Single mutations in a nanobody modelled against a ParE-like toxin

The target was the ParE-like toxin of a type II ParDE toxin-antitoxin system from Pasteurellaceae, possibly a single domain of it.

Target sequence: MIKVLVSPKVIKLINDYAIQLSKFSGYSETGLNFKKQCFQKIESLILFPERCRQYTNYTDFRELIVGDFLILYRYEEKSKTVYVANMKNAKQKNYKN

Starting nanobody (VHH), numbered sequentially rather than by an antibody scheme: QVQLVESGGGSVQAGGSLRLSCAASGSLFGVVFLGWFRQAPGKEREGVAALTWDGRDRYYADSVKGRFTVSLDNAKNTVYLQMNSLKPEDTALYYCAAMRPLSQNPYARKFEFYWGQGTQVTVSA

This is the structural model for those sequences.
Amino acid sequence: MIKVLVSPKVIKLINDYAIQLSKFSGYSETGLNFKKQCFQKIESLILFPERCRQYTNYTDFRELIVGDFLILYRYEEKSKTVYVANMKNAKQKNYKN
Amino acid sequence: QVQLVESGGGSVQAGGSLRLSCAASGSLFGVVFLGWFRQAPGKEREGVAALTWDGRDRYYADSVKGRFTVSLDNAKNTVYLQMNSLKPEDTALYYCAAMRPLSQNPYARKFEFYWGQGTQVTVSA
Repeated sequence: MIKVLVSPKVIKLINDYAIQLSKFSGYSETGLNFKKQCFQKIESLILFPERCRQYTNYTDFRELIVGDFLILYRYEEKSKTVYVANMKNAKQKNYKN
Repeated sequence: QVQLVESGGGSVQAGGSLRLSCAASGSLFGVVFLGWFRQAPGKEREGVAALTWDGRDRYYADSVKGRFTVSLDNAKNTVYLQMNSLKPEDTALYYCAAMRPLSQNPYARKFEFYWGQGTQVTVSA
């Protein structure tokens, strides 16, 4: 059985981005739907932990795409564990690793 | 309890097609994914395709992407797997699965799986 561990940093980022999206749209449903999509896609990694392409800056991490955002995770095959470690806006300039 | 019954397996030559069905019954409350896994001899069970219960998102293993299509008939509570361009390496026992959250801990996600009995798919060269 694959386990999924989500870092507190990612939980906070999902919530912060959801708030920003609702403020931009003017509708609270926008952020609520974004949070739902984030957790649903994270949960899909229990089914398909290696379906996402590798993140080019860190070869042991993979990119889970949710809208304009990337959720960065790694899969440890020996322990059957997915570690959801970071999140970023995919459109931000990536000038520092 | 969720009950899952697969059908549609069989033997086919490489390049052929099969359509698997999975009828879901019982209490489906809280199920978030329905999908298909497979297990070939000497290998671990692996995910093949799944969709969200609301039908909005679909997921595929890289090895089947572009060849297999998962779909849901909400009226019949039936999940289908259309398998095209079959290869000998697709030979396996195919299982229908339903996934329901077991805990509400956002930091450690745990899920309960419900499995069918499986249906054999054999692809000859």

All structures and binding effects described here were computed, and none was measured.

The first candidate carried R109G, in CDR3 of the nanobody, and was predicted to bind less well than the starting design. Neither could be placed reliably on the toxin, so no particular contact explained the loss. Glycine removed a long, charged side chain and may have loosened the loop. The starting design remained the template, the best design so far and the basis for the next mutation.

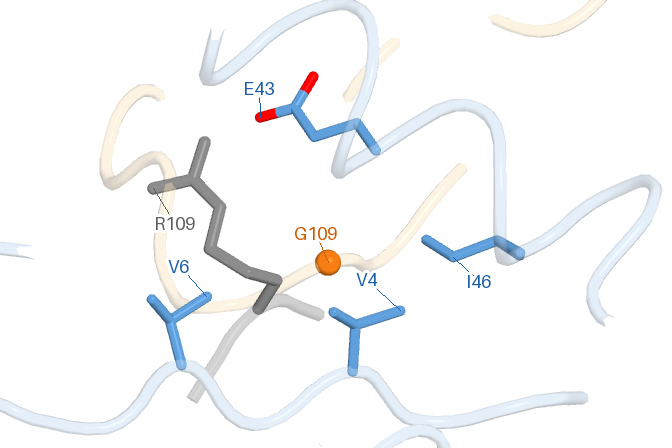
R109G near target Val4, Val6, Glu43 and Ile46, with the old side chain in gray, the new one in orange and target residues in blue. Dashes in these pictures mark polar contacts in a single prediction; the text follows the consensus of the predictions, so the two can differ.

Under A108F, also in CDR3, predicted affinity held steady. The binding mode was uncertain with either alanine or phenylalanine, so the added aromatic ring had no identifiable role. The template was unchanged.

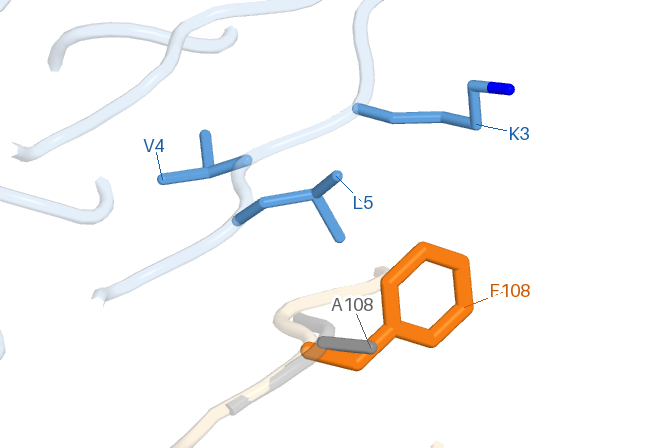
A108F with target Lys3, Val4 and Leu5.

The computed verdict on T52S, in CDR2, was essentially unchanged binding. The template offered no dependable contacts for comparison, and the new Ser52, which kept threonine's hydroxyl but lacked its methyl group, only grazed target Gln40. The mutation was not retained.

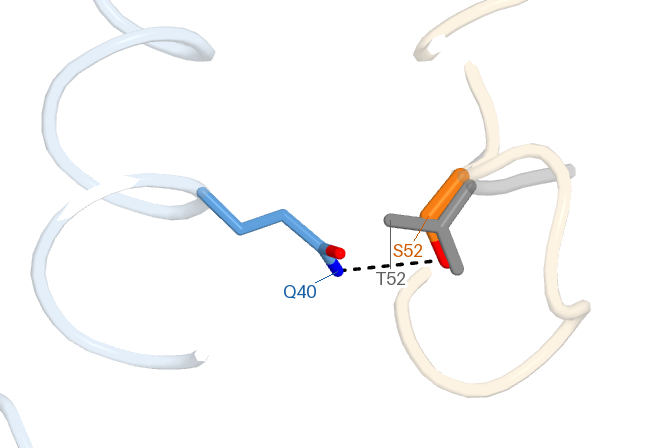
T52S with target Gln40.

Applied to CDR3, F113L was predicted to be about neutral. One hydrophobic side chain replaced another, and the nanobody's position on the toxin stayed unresolved. Phe113 was kept.

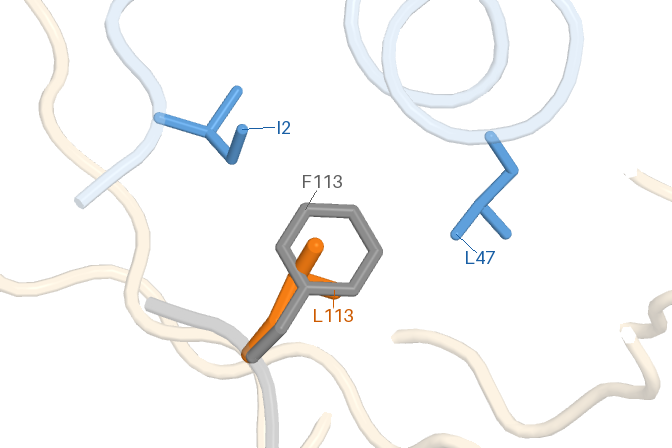
F113L with target Ile2 and Leu47, the old binder laid onto the new pose.

For A108V, the predicted effect was favorable. Whereas the alanine design had lacked a well-defined binding mode, the nanobody now settled with Val108 against Leu5, on a strand of the target. Valine is compact, branched and inclined toward extended backbone conformations, which may explain why it helped beside this strand when the bulkier phenylalanine had not. This candidate became the template.

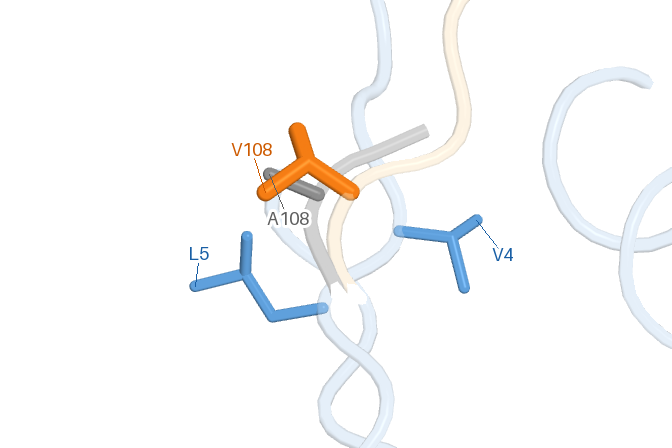
A108V with target Val4 and Leu5.

Next came R109Y, which hurt predicted binding. In the template, Arg109 made a backbone-to-backbone hydrogen bond with target Val4, lay against Val4 and Glu43, and formed a salt bridge with Glu43. With tyrosine, the complex could no longer be modelled with confidence. A neutral ring cannot supply that salt bridge, which probably contributed to the loss. Arginine stayed.

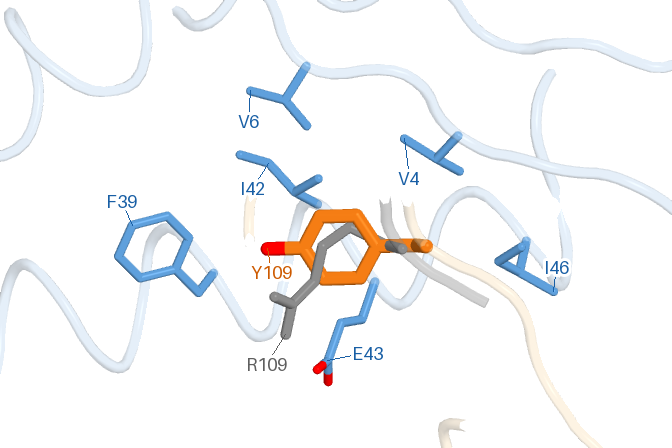
R109Y with target Val4, Val6, Phe39, Ile42, Glu43 and Ile46.

Under F111L, in CDR3, predicted affinity rose sharply. Leu111 touched the same residues of a target helix as Phe111 had: Glu43, Ile46 and Leu47. Elsewhere, nanobody Asp57 traded a hydrogen bond to target Gln40 for a salt bridge with Lys41, and nanobody Trp115 lost contact with target Met1. The unchanged partners at position 111 did not explain so large a gain, but the smaller, more flexible leucine may have fitted this largely hydrophobic patch better and let the nanobody adjust its seating. The mutation joined A108V in the template.

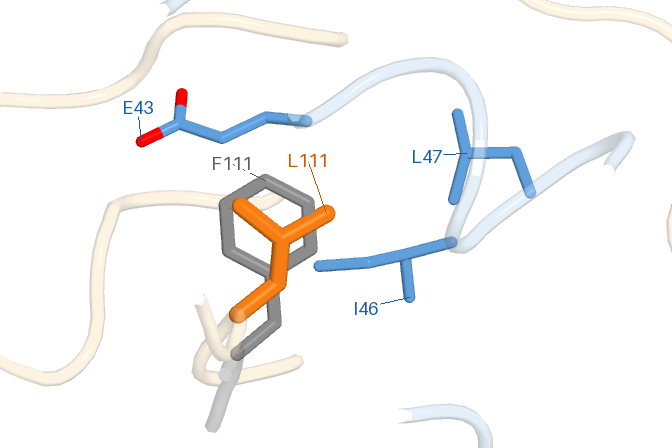
F111L with target Glu43, Ile46 and Leu47.

The verdict on F33W, in CDR1, was little change in predicted binding. Like Phe33, the tryptophan covered target Gln40, Glu43, Ser44 and Leu47, and it added a hydrogen bond to Glu43. Nanobody Ala50 also reached target Phe48, and Asp57 regained its hydrogen bond to Gln40. These additions brought no net benefit, suggesting that phenylalanine already covered this helical face adequately. The template was left as it was.

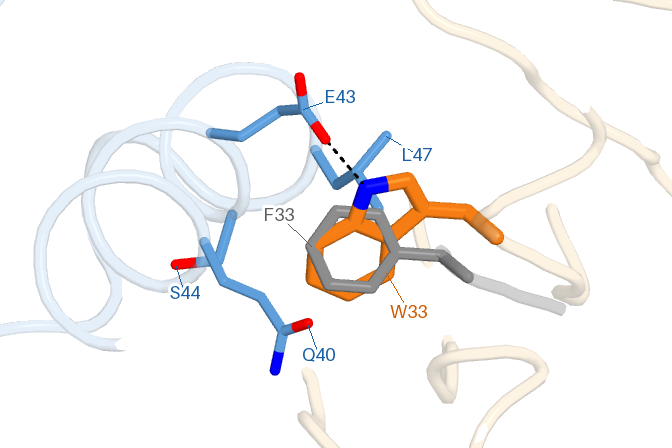
F33W with target Gln40, Glu43, Ser44 and Leu47.

L111R was predicted to be strongly detrimental. Leu111 had rested on target Glu43, Ile46 and Leu47, whereas the arginine candidate had no reliable placement. Although Glu43 offered an opposite charge, the cost of bringing a charged group against Ile46 and Leu47 probably dominated. Leucine was retained.

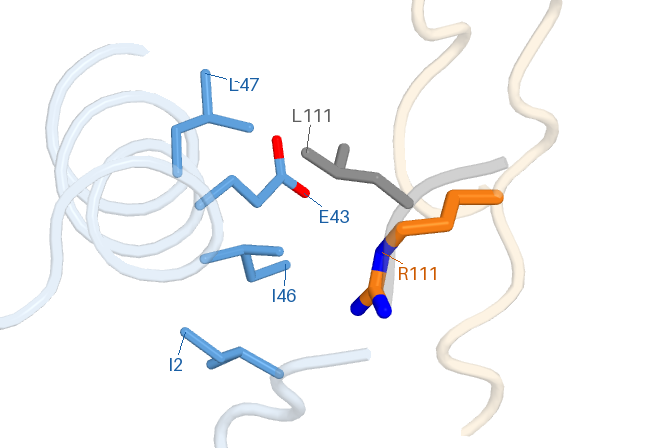
L111R with target Ile2, Glu43, Ile46 and Leu47, the variant laid onto the earlier design's pose.

For Y59R, in CDR2, the computed effect was unfavorable. Arg59 preserved the tyrosine's contacts with target Ser44, Phe48 and Arg51 and added a hydrogen bond to Ser44, but it put a positive charge close to target Lys41 and Arg51. Nanobody Val32, Pro101 and Arg109 gained contacts with target Gln40, Glu43 and Val6, respectively, while Phe33 lost target Leu47 and Pro106 lost target Phe39. Repulsion between like charges was the likeliest cause of the decline, and Tyr59 stayed.

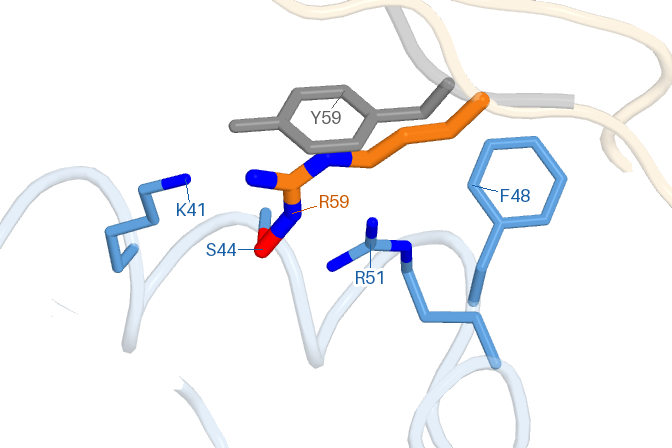
Y59R with target Lys41, Ser44, Phe48 and Arg51.

Turning to Y107Q, in CDR3, predicted binding hardly changed. Tyr107 had formed a main-chain hydrogen bond with target Val6 and leaned on Pro8 and Ile11. Glutamine kept the bond and the Pro8 contact but no longer reached Ile11. As in the preceding candidate, nanobody Val32, Pro101 and Arg109 picked up target Gln40, Glu43 and Val6, and Pro106 left Phe39. The aromatic ring thus appeared dispensable, but the mutation offered no advantage and was not adopted.

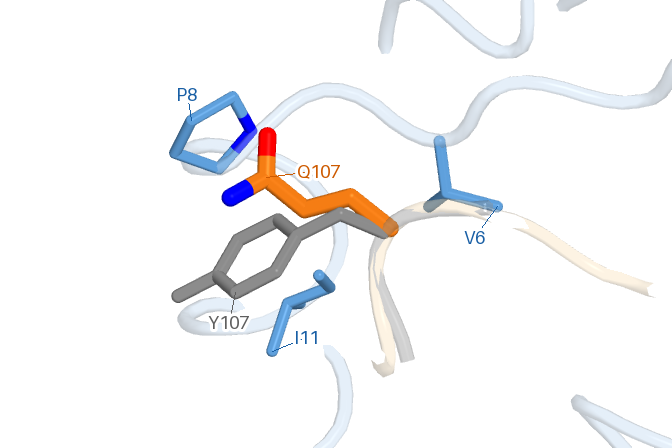
Y107Q with target Val6, Pro8 and Ile11.

Under K110Q, in CDR3, predicted affinity went up. Both the lysine and the glutamine lay against target Lys3, so no new contact accounted for the gain. A plausible reading was that glutamine kept a long, polar side chain there while removing a positive charge from beside another. This candidate became the template.

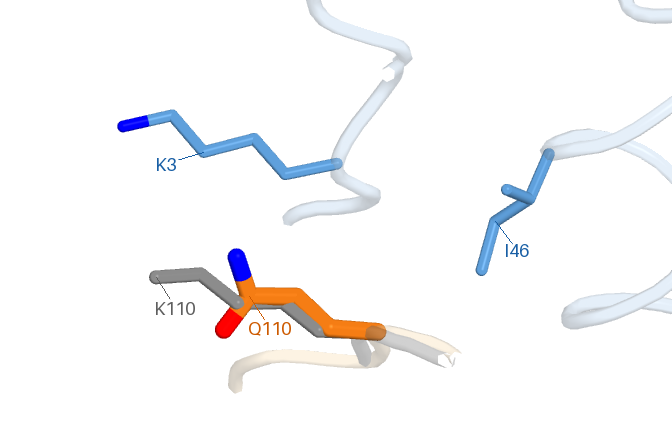
K110Q with target Lys3 and Ile46.

The computed verdict on L111K was greatly reduced binding. In place of leucine's contacts with target Glu43, Ile46 and Leu47, lysine left the model without a trustworthy binding mode. Together with the arginine result, this suggested that the patch needed a nonpolar partner and tolerated a positive charge poorly. The mutation was discarded.

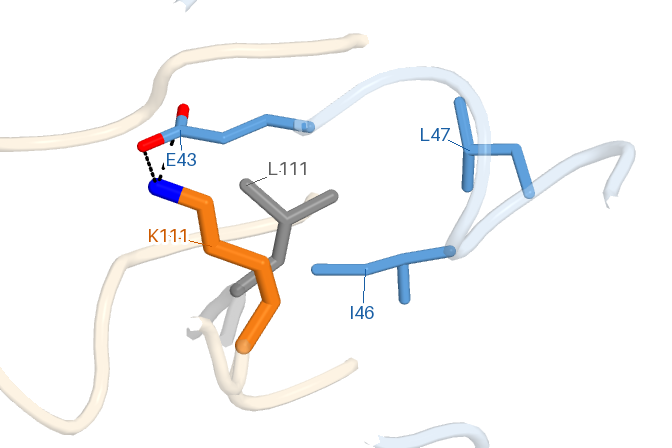
L111K with target Glu43, Ile46 and Leu47.

Applied to this template, R109I was predicted to weaken binding. Isoleucine retained the backbone hydrogen bond to target Val4 and touched Val6 and Glu43, but it gave up arginine's salt bridge with Glu43 and its packing against Val4 and Phe39. The salt bridge from nanobody Asp57 to target Lys41 also disappeared, as did the contact between Leu111 and target Leu47. Glycine, tyrosine and isoleucine had each fared worse than arginine, consistent with a need for both its reach and its charge. Arg109 was kept.

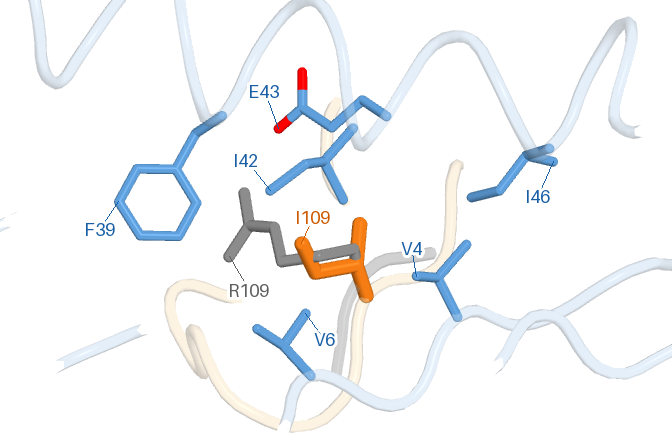
R109I with target Val4, Val6, Phe39, Ile42, Glu43 and Ile46.

For F33L, the predicted effect was unfavorable. Leucine still met target Ser44 and Leu47 but fell short of Gln40 and Glu43, which phenylalanine had covered. Nanobody Phe37 gained a contact with target Leu47 as Leu111 lost it, and the salt bridge between nanobody framework Glu44 and target Lys80 was broken. Since tryptophan had been tolerated, the position seemed to need a broad aromatic surface, with hydrophobicity alone being insufficient. The template kept Phe33.

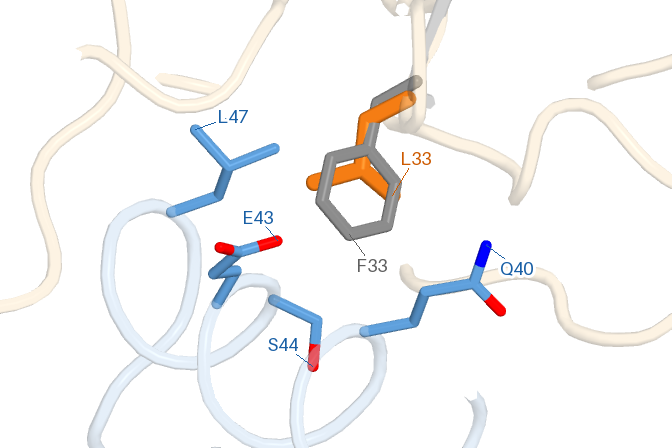
F33L with target Gln40, Glu43, Ser44 and Leu47.

Y107G, in turn, hurt predicted binding. The main-chain hydrogen bond with target Val6 survived, but the tyrosine's contacts with Pro8 and Ile11 did not. Nanobody Pro106 gained target Ile11 and Arg109 gained Val6, while Gln110 lost target Lys3. Given that glutamine had served about as well as tyrosine, the loss probably reflected the absence of any side chain against Pro8, the extra flexibility of glycine, or both. The mutation was not carried forward.

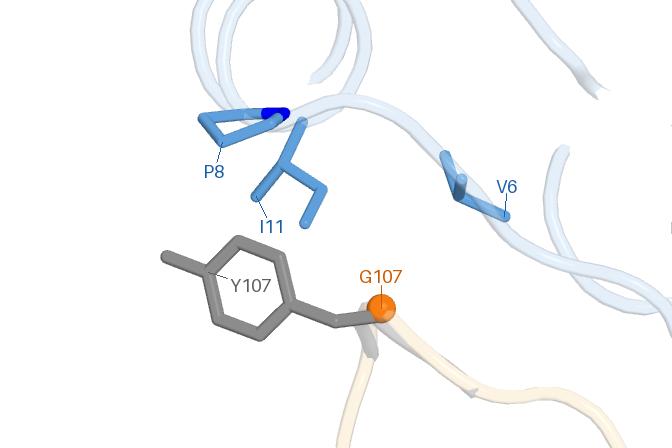
Y107G with target Val6, Pro8 and Ile11.

The best design overall was the template carrying A108V+K110Q+F111L. It was predicted to bind far better than the starting nanobody and, unlike it, had a confidently modelled interface.

Final sequence: QVQLVESGGGSVQAGGSLRLSCAASGSLFGVVFLGWFRQAPGKEREGVAALTWDGRDRYYADSVKGRFTVSLDNAKNTVYLQMNSLKPEDTALYYCAAMRPLSQNPYVRQLEFYWGQGTQVTVSA

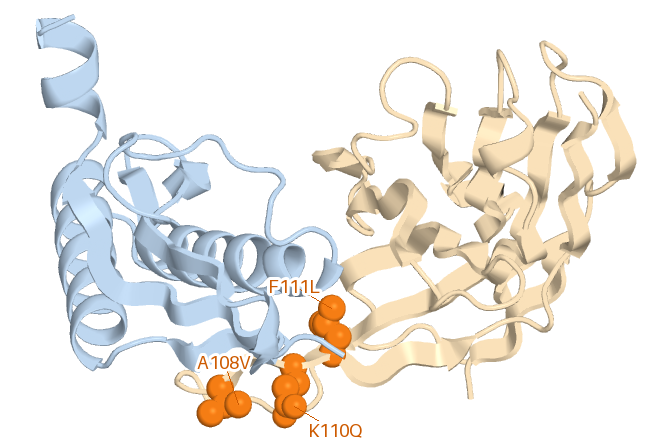
The final complex, with the target in pale blue, the nanobody in pale orange and the side chains that differ from the start as orange spheres.

Taken together, the predictions favored a CDR3 running along the target's Lys3 to Val6 strand, held by backbone hydrogen bonds from nanobody residues 107 and 109 to Val6 and Val4. Along this stretch, they favored a side chain able to reach target Pro8 at position 107 (tyrosine or glutamine), valine against Leu5 at 108, arginine paired with Glu43 at 109, and neutral glutamine beside Lys3 at 110. On the target's helix, they favored leucine at 111 against Ile46 and Leu47, and an aromatic ring at 33 spanning Gln40 to Leu47. Tyrosine was preferred to arginine at 59, beside target Phe48 and Arg51.

The final model also placed nanobody Met99 on target Leu47, Phe113 on Met1 and Leu47, and Pro106 on Phe39, with salt bridges from nanobody Asp57 and Glu44 to target Lys41 and Lys80, although the value of these contacts was not isolated. The predictions argued against positive charge at nanobody positions 59, 110 and especially 111, against glycine at 107, against shrinking the ring at 33 to leucine, and against giving up the arginine at 109.